Q: How does a nanobody grip a surface that mixes oily helical side chains, acidic groups and exposed loop backbone? The site in question is on a flavoprotein from Actinomycetes.

Target: MSNRPVVYLIASAAPPVRQLDEPLALLDEAGYSVCVILTPTAATWTGPARLETKTGSPVRVHPRLPDEQDPLPPADAVLAAPTTFNTFNKVAAGISDTLAASLLNEFLGADIPMVFAPCVKQNLRQHPAYQSSLNQLSRCGVKVLEPDSITSRGQDNLATFNWPAIVFALLAESNGDKSA

Starting nanobody: QVQLQESGGGLVQPGGSLRLSCAASGFPFDVPGSSWVRQAPGEGREWVSYIFTKSGTTYYADSVKGRFTIARDNVKNTLYLLMDSLKSDDTAVYYCAREYLVNSGGRRARILAVWGQGTQVTVSS

The predicted pose of the binder on its target:
């Protein structure tokens, strides 16, 4: 087992989930060991086996059997990226119907750095549920990135993330001790 | 011991340019990244730019995008901030910082940042 700090990259089914090689490389370079957790839909859009090869750790989608040990080490930081409208609201409402949602809910009660990178269009952000969820998560001390600051949309209207900005936000949230 | 020393600050007119330098010594070979942070009088710290050591991937704050460039010289172990089109709002003490992995009492390593002493940049007509 590596002595490196562990980050859980918990990803939902939004277009930037197809770009995970970039944040994986940046997180590895920043000194993290990365464990990837995908929502079931996100797993169908990606290649879990390929991501396992990239990270050297199991990629999780589904809850383990009751008698299995957790194959993942404890997390030192959490990056929820991308986060859909659905995942965002489920976590704020305490719904834990997938492994990804269950872990995010559990980490709200943990004293570890946590960053959410939502991929949610502006008109959907006007939905009352989104605003309520944003307030609730912010009150838990979770860093929620502003979607327009991290999202670009091409002519095909597919979202891509500014992954360097997102990974840097996690580093900033995870700040080590500062020296004079 | 790890040490960082900034230099290159000074007084410059709006629209002018400066190059800040940060000489590093005593760091482990494999550091994750380096940054420039600024602090204006009476304000909190603002992360200006970051560069990942291995890939050279960069991040810039929106306030400086297109005007500032972070760069490093691996031979001289020196970090630079090239500042163009300076504005009065850029007046601040500029600090460099480097991250490195530190063993934390026999448990997992932590990522820590070490800071320099800072160099003053003043943009005034």
């Amino acid at each position: 087992m590596s002595n490196r700090p562990v980050v859980y990259l918990i990803a939902s089914a939004a277009p930037p989930v197809r770009q995970l090689d970039e944040p994986l490389a940046l997180l590895d370079e920043a000194g993290y060991s990365v464990c990837v957790i995908l929502t079931p839909t996100a797993a169908t859009w990606t290649g879990p086996a390929r991501l396992e090869t990239k990270t050297g750790s199991p990629v999780r989608v589904h809850p383990r059997l009751p008698d299995e040990q957790d194959p993942l080490p404890p997390a030192d930081a959490v990056l929820a990226a991308p986060t859909t409208f659905n995942t965002f609201n489920k976590v704020a409402a305490g719904i834990s119907d997938t492994l990804a949602a269950s872990l995010l809910n559990e980490f709200l009660g943990a004293d570890i750095p946590m960053v959410f990178a939502p991929c949610v269009k502006q008109n959907l952000r006007q939905h009352p549920a989104y605003q309520s969820s944003l307030n609730q998560l912010s009150r838990c001390g979770v860093k929620v990135l502003e979607p327009d600051s991290i999202t670009s949309r091409g002519q095909d209207n597919l979202a891509t993330f500014n992954w360097p900005a997102i990974v840097f936000a996690l580093l900033a949230e995870s700040n080590g001790d500062k020296s004079a | 011991q790890v040490q960082l020393q900034e230099s290159g600050g000074g007084l410059v007119q709006p629209g002018g340019s400066l190059r800040l330098s940060c000489a590093a010594s005593g760091f482990p070979f494999d550091v994750p990244g380096s940054s420039w942070v600024r602090q204006a009088p009476g304000e909190g710290r603002e992360w200006v730019s970051y560069i990942f050591t291995k890939s050279g991937t960069t991040y810039y704050a929106d306030s400086v995008k297109g005007r500032f460039t972070i760069a490093r010289d691996n031979v001289k172990n020196t970090l630079y901030l090239l500042m163009d089109s300076l504005k009065s709002d850029d007046t601040a003490v500029y600090y460099c910082a480097r991250e490195y992995l530190v063993n934390s009492g026999g448990r997992r390593a932590r990522i820590l940042a070490v800071w320099g002493q800072g160099t003053q940049v003043t943009v005034s007509s």

A: In general, it must cover the nonpolar patches while giving buried polar groups hydrogen-bond partners. Every structure and binding outcome here is computed, not measured. Numbering is sequential along each chain and follows no antibody scheme. Each mutant is compared with the template, the best design so far.

Q: What does I111→T do in the nanobody's CDR3?

A: Predicted binding is about the same, so the template stays. Isoleucine rests against target P5 and Y32, while the smaller, more polar threonine finds no lasting partner. That packing seems dispensable at this stage.

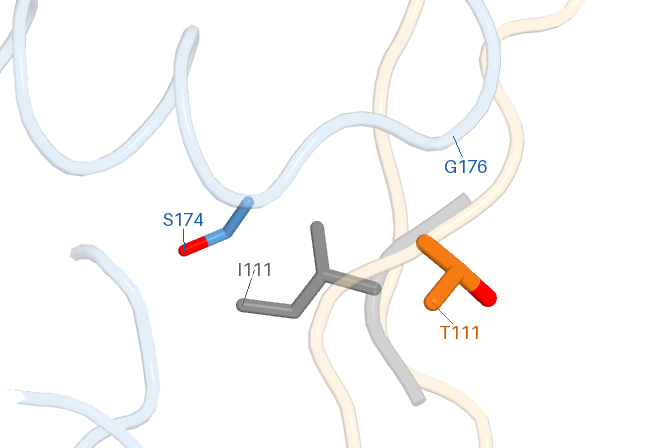
I111→T near target S174 and G176, with the old side chain gray, the new one orange and target residues blue. The close-ups each come from a single predicted structure, whose polar contacts are dashed; only those that persist from model to model count as bonds in the text.

Q: What about F52→H and S55→F in CDR2, together with I111→T?

A: This mutant is predicted to bind far worse. In the template, binder F52 lies against target L26, E29, V167 and L171, and binder S55 hydrogen-bonds to E29. The mutant has no reliable placement. The CDR2 changes are the likelier cause, since I111→T alone is tolerated, but their effects cannot be separated.

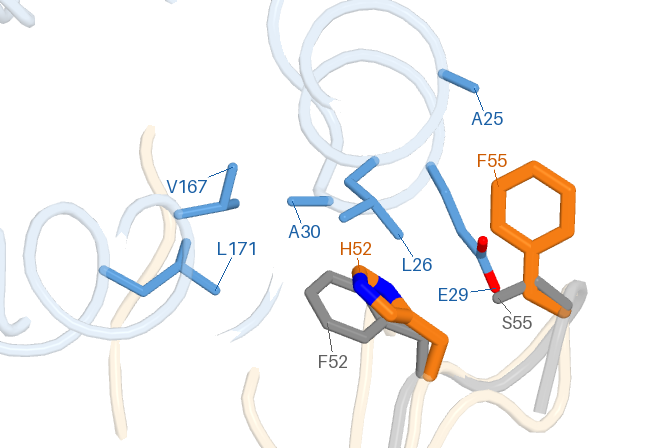
F52→H and S55→F overlaid on the template's pose, near target L26, E29, V167 and L171.

Q: And F52→I alone?

A: It comes out far behind in the prediction, with no trustworthy binding geometry. Isoleucine is still hydrophobic, so the patch around target L26 and V167 may need a broad, flat ring that a branched chain cannot mimic.

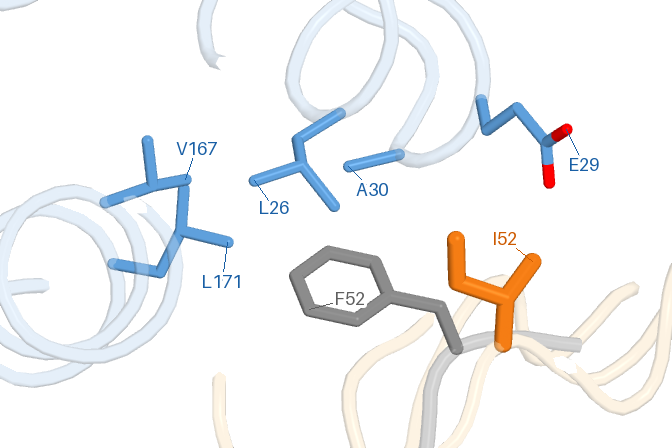
F52→I beside target L26, E29, V167 and L171.

Q: How does R107→K in CDR3 fare?

A: It draws level in silico and is not kept. Both side chains are positive and only graze target N3, so little appears to depend on which is present.

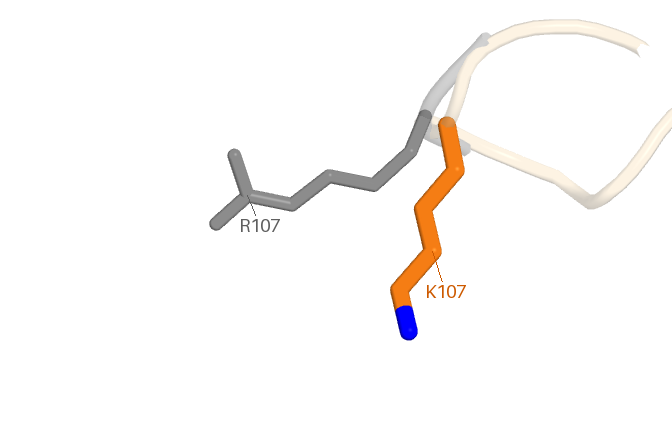
R107→K, with no target residue near enough to draw.

Q: Farther along that loop, what does L112→T do?

A: Predicted binding hardly moves, and the template stays. Leucine sits against target G176 and D177, whereas threonine just brushes target N175. The leucine's contacts apparently add little.

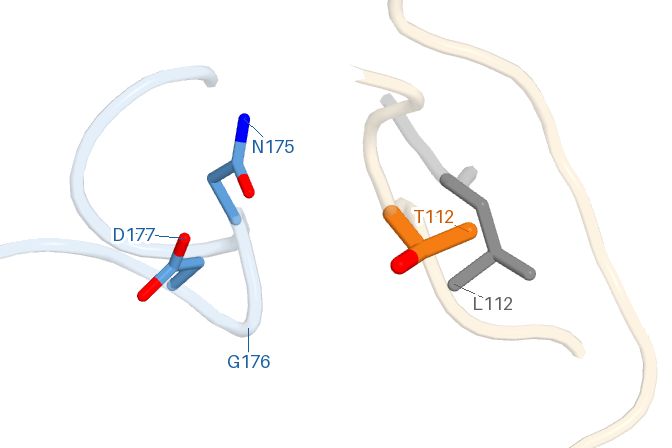
L112→T near target N175, G176 and D177.

Q: What happens with P32→Y in CDR1?

A: The prediction is roughly a tie, so proline remains. The larger ring extends the contact from target A30 to G31 as well, but binder T53 loses its backbone hydrogen bond to target E29. Gain and loss may cancel.

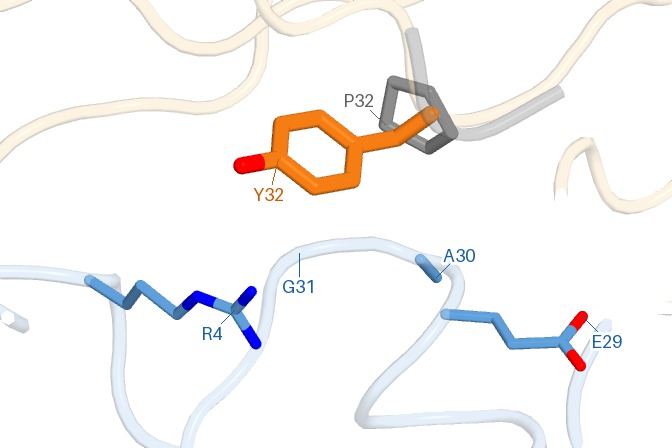
P32→Y near target R4, E29, A30 and G31.

Q: Suppose Y59→K in CDR2 comes with L101→Y and R108→S in CDR3?

A: That makes a far poorer predicted binder. In the template, binder Y59 covers target A165 and F168, binder L101 meets target G31, and binder R108 forms a salt bridge with target D76. The mutant cannot be placed reliably. Losing the ring or the salt bridge could matter, but no single change can be blamed.

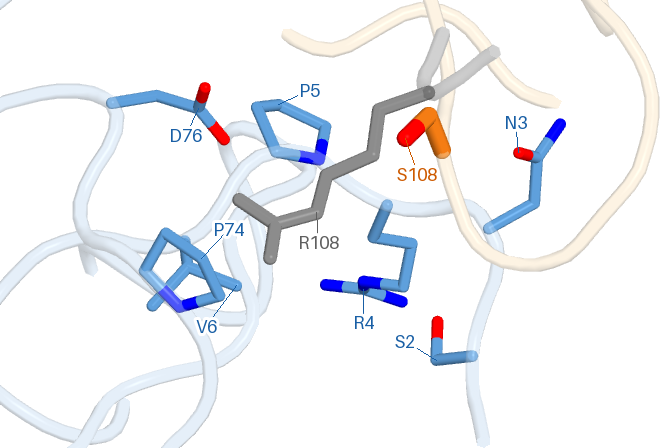
R108→S overlaid on the template's pose, near target V6, P74 and D76.

Q: What does Y59→R do by itself?

A: It underperforms severely in silico and yields no dependable pose. A flexible, charged chain is probably a poor substitute for a ring lying against the nonpolar target residues A165 and F168.

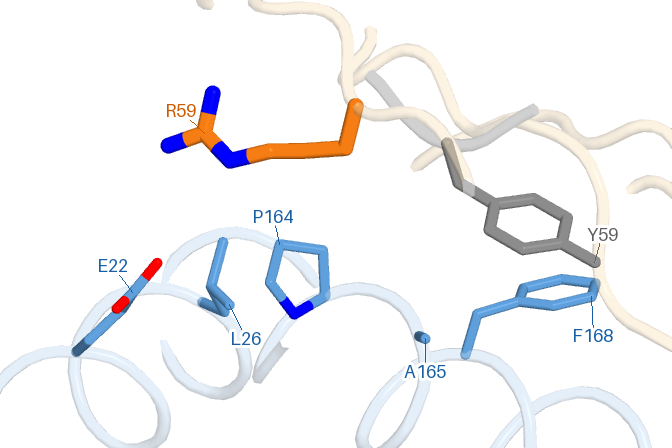
Y59→R near target P164, A165 and F168.

Q: How about F52→Y?

A: It is predicted to bind more weakly. Tyrosine keeps the contacts with target L26, E29 and V167 and hydrogen-bonds to the backbone of P164 and F168, but loses L171. The new bonds may not repay the cost of taking a hydroxyl out of water.

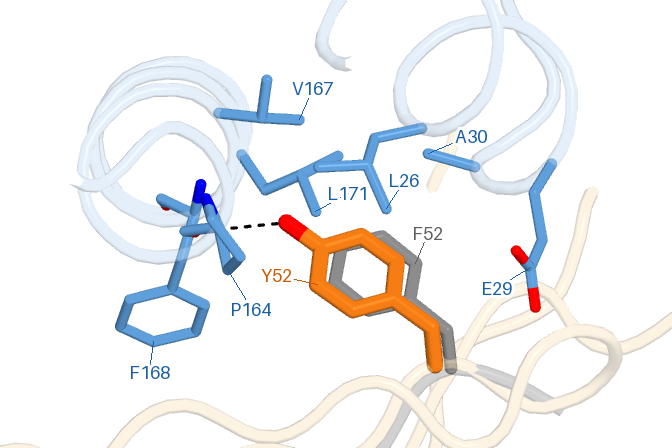
F52→Y among target L26, E29, P164, V167, F168 and L171.

Q: What comes of S34→M in CDR1?

A: This mutant comes out ahead in the prediction and becomes the template. Neither side chain holds a contact with the target, but the pose shifts. Binder L101 gains target Y32, while binder R108 gives up contacts with target V6, P74 and D76 and gains a salt bridge and hydrogen bond with target D111. Methionine may act through packing within the nanobody, though the contacts do not establish that.

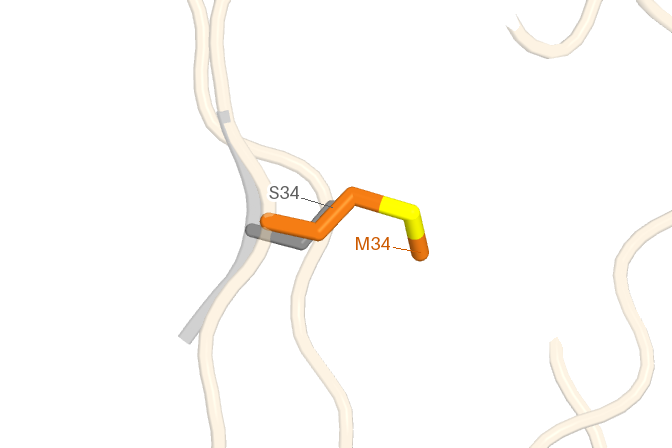
S34→M, with no target residue close enough to show.

Q: On that template, what does Y59→M do?

A: It is a poorer predicted binder. Methionine still reaches target F168 but trades A165 for P164, and binder F52 loses target V167. Being nonpolar seems insufficient here without tyrosine's shape.

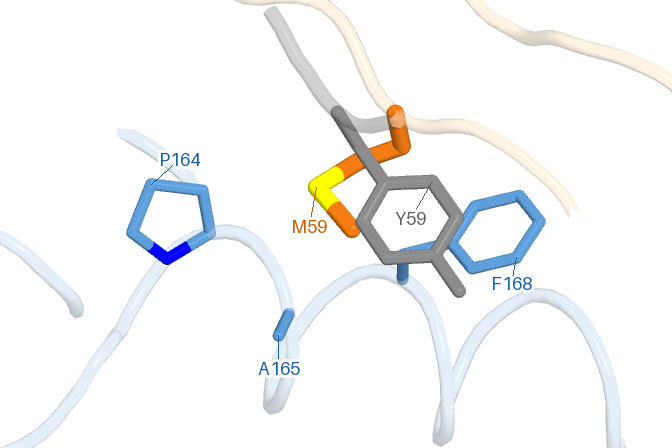
Y59→M beside target P164, A165 and F168.

Q: And S55→R?

A: The prediction puts it far behind. Arginine leans on target A25 and E29 and keeps the backbone hydrogen bond to E29, but the one made by serine's hydroxyl is gone. An opposite charge apparently cannot replace a short, well-placed donor.

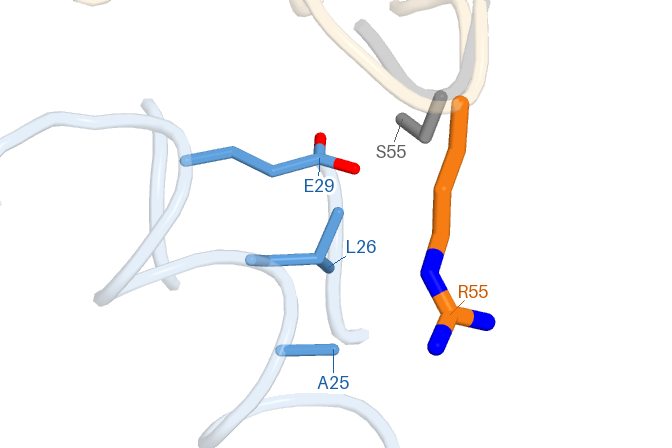
S55→R near target A25, L26 and E29.

Q: What if G33→N in CDR1 is combined with F52→W and T57→V in CDR2?

A: The mutant is predicted to bind more tightly, and all three changes carry forward. Binder W52 spreads over target L26, E29, P164, V167 and F168 and hydrogen-bonds to the L26 backbone. Binder V57 meets target L26 and P164 as threonine does, but without a hydroxyl, and binder N33 only skims target E29 and A30. Binder R108 loses its bonds to target D111. Fuller coverage of the oily patch is a plausible explanation, but no change is isolated.

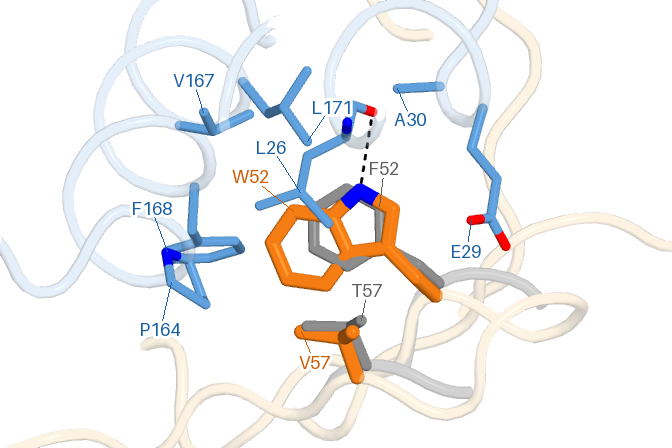
F52→W and T57→V among target L26, E29, P164, V167 and F168.

Q: What is the effect of A109→G in CDR3?

A: It outperforms the template in silico and takes its place. Alanine presses against target P5, whereas glycine only lightly touches target P5, Y32, D76 and S174. Binder N103 now meets P5, and binder R108 moves its hydrogen bonding from the backbone of target A75 to that of N3 and R4. Glycine's flexibility may let the loop settle differently.

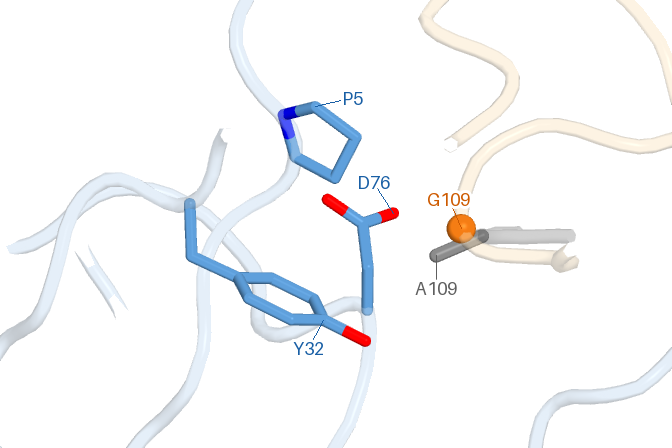
A109→G near target P5, Y32 and D76.

Q: How does S55→Y fare?

A: It is predicted to bind far more weakly, and no credible pose emerges. Tyrosine has a hydroxyl, but probably holds it too far out to reproduce serine's bond with target E29.

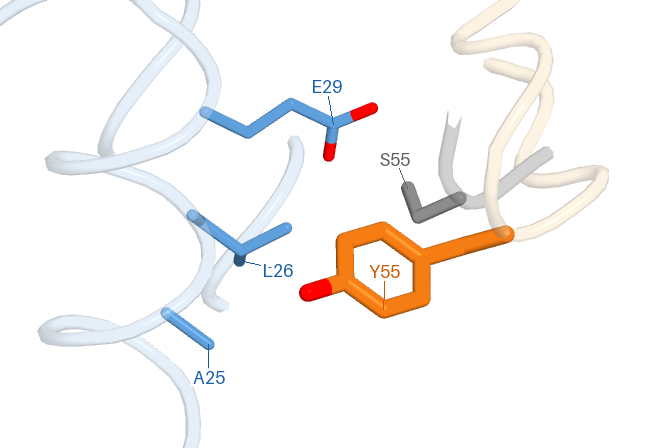
S55→Y near target A25, L26 and E29.

Q: And Y50→S in CDR2?

A: That mutant falls far behind in the prediction. The template's tyrosine lies against target F168 and L171, and with serine the nanobody has no convincing placement. So short a side chain presumably leaves that nonpolar surface uncovered.

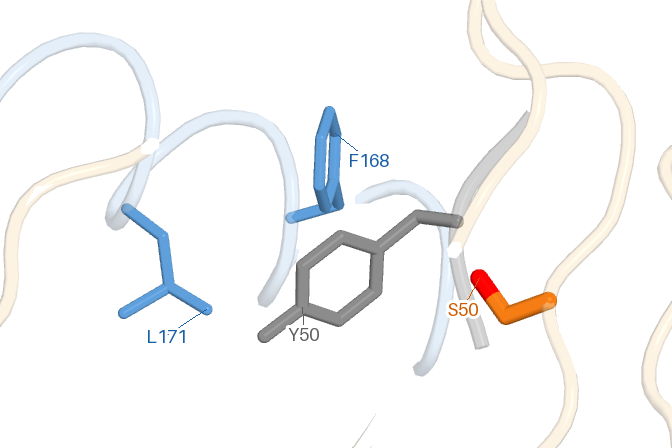
Y50→S beside target F168 and L171.

Q: Which design is best overall?

A: The one carrying G33→N, S34→M, F52→W, T57→V and A109→G. It is a far better predicted binder than the starting nanobody, and its interface is modelled with confidence.

Final nanobody: QVQLQESGGGLVQPGGSLRLSCAASGFPFDVPNMSWVRQAPGEGREWVSYIWTKSGVTYYADSVKGRFTIARDNVKNTLYLLMDSLKSDDTAVYYCAREYLVNSGGRRGRILAVWGQGTQVTVSS

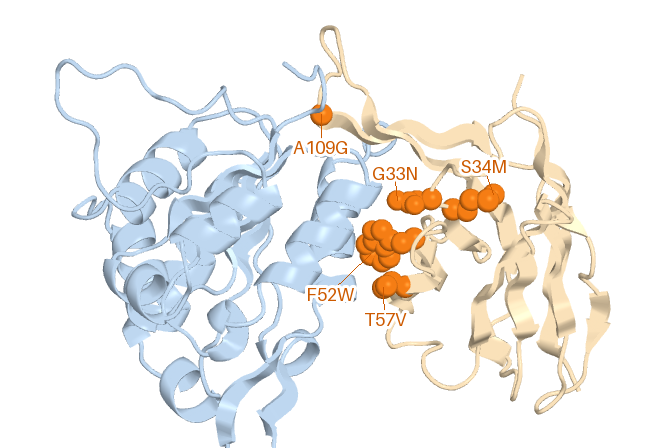
The final complex, with the target pale blue, the binder pale orange and side chains that differ from the start as orange spheres.

Q: So what does this target want from a binder?

A: The predictions favor an aromatic CDR2 face over the target's helical patch of L26, A165, V167, F168 and L171. That means tyrosines at binder positions 50 and 59, and tryptophan at 52, at least in company with N33 and V57. They also favor a small serine at 55, whose hydroxyl joins the backbone of binder residues 53 to 55 in holding target E29.

CDR3 works along the target's loops, where binder R108 bonds to backbone and pairs with target D76. Binder M34 and G109 seem to help indirectly. Positions 32, 107, 111 and 112 each tolerate a substitution in the starting nanobody, though that may not hold in the final pose.

The changes to avoid, as predicted, are shrinking binder Y50 to serine, replacing the ring at 52 or 59 with an aliphatic or charged chain, putting tyrosine at 52, and placing a bulky residue at 55.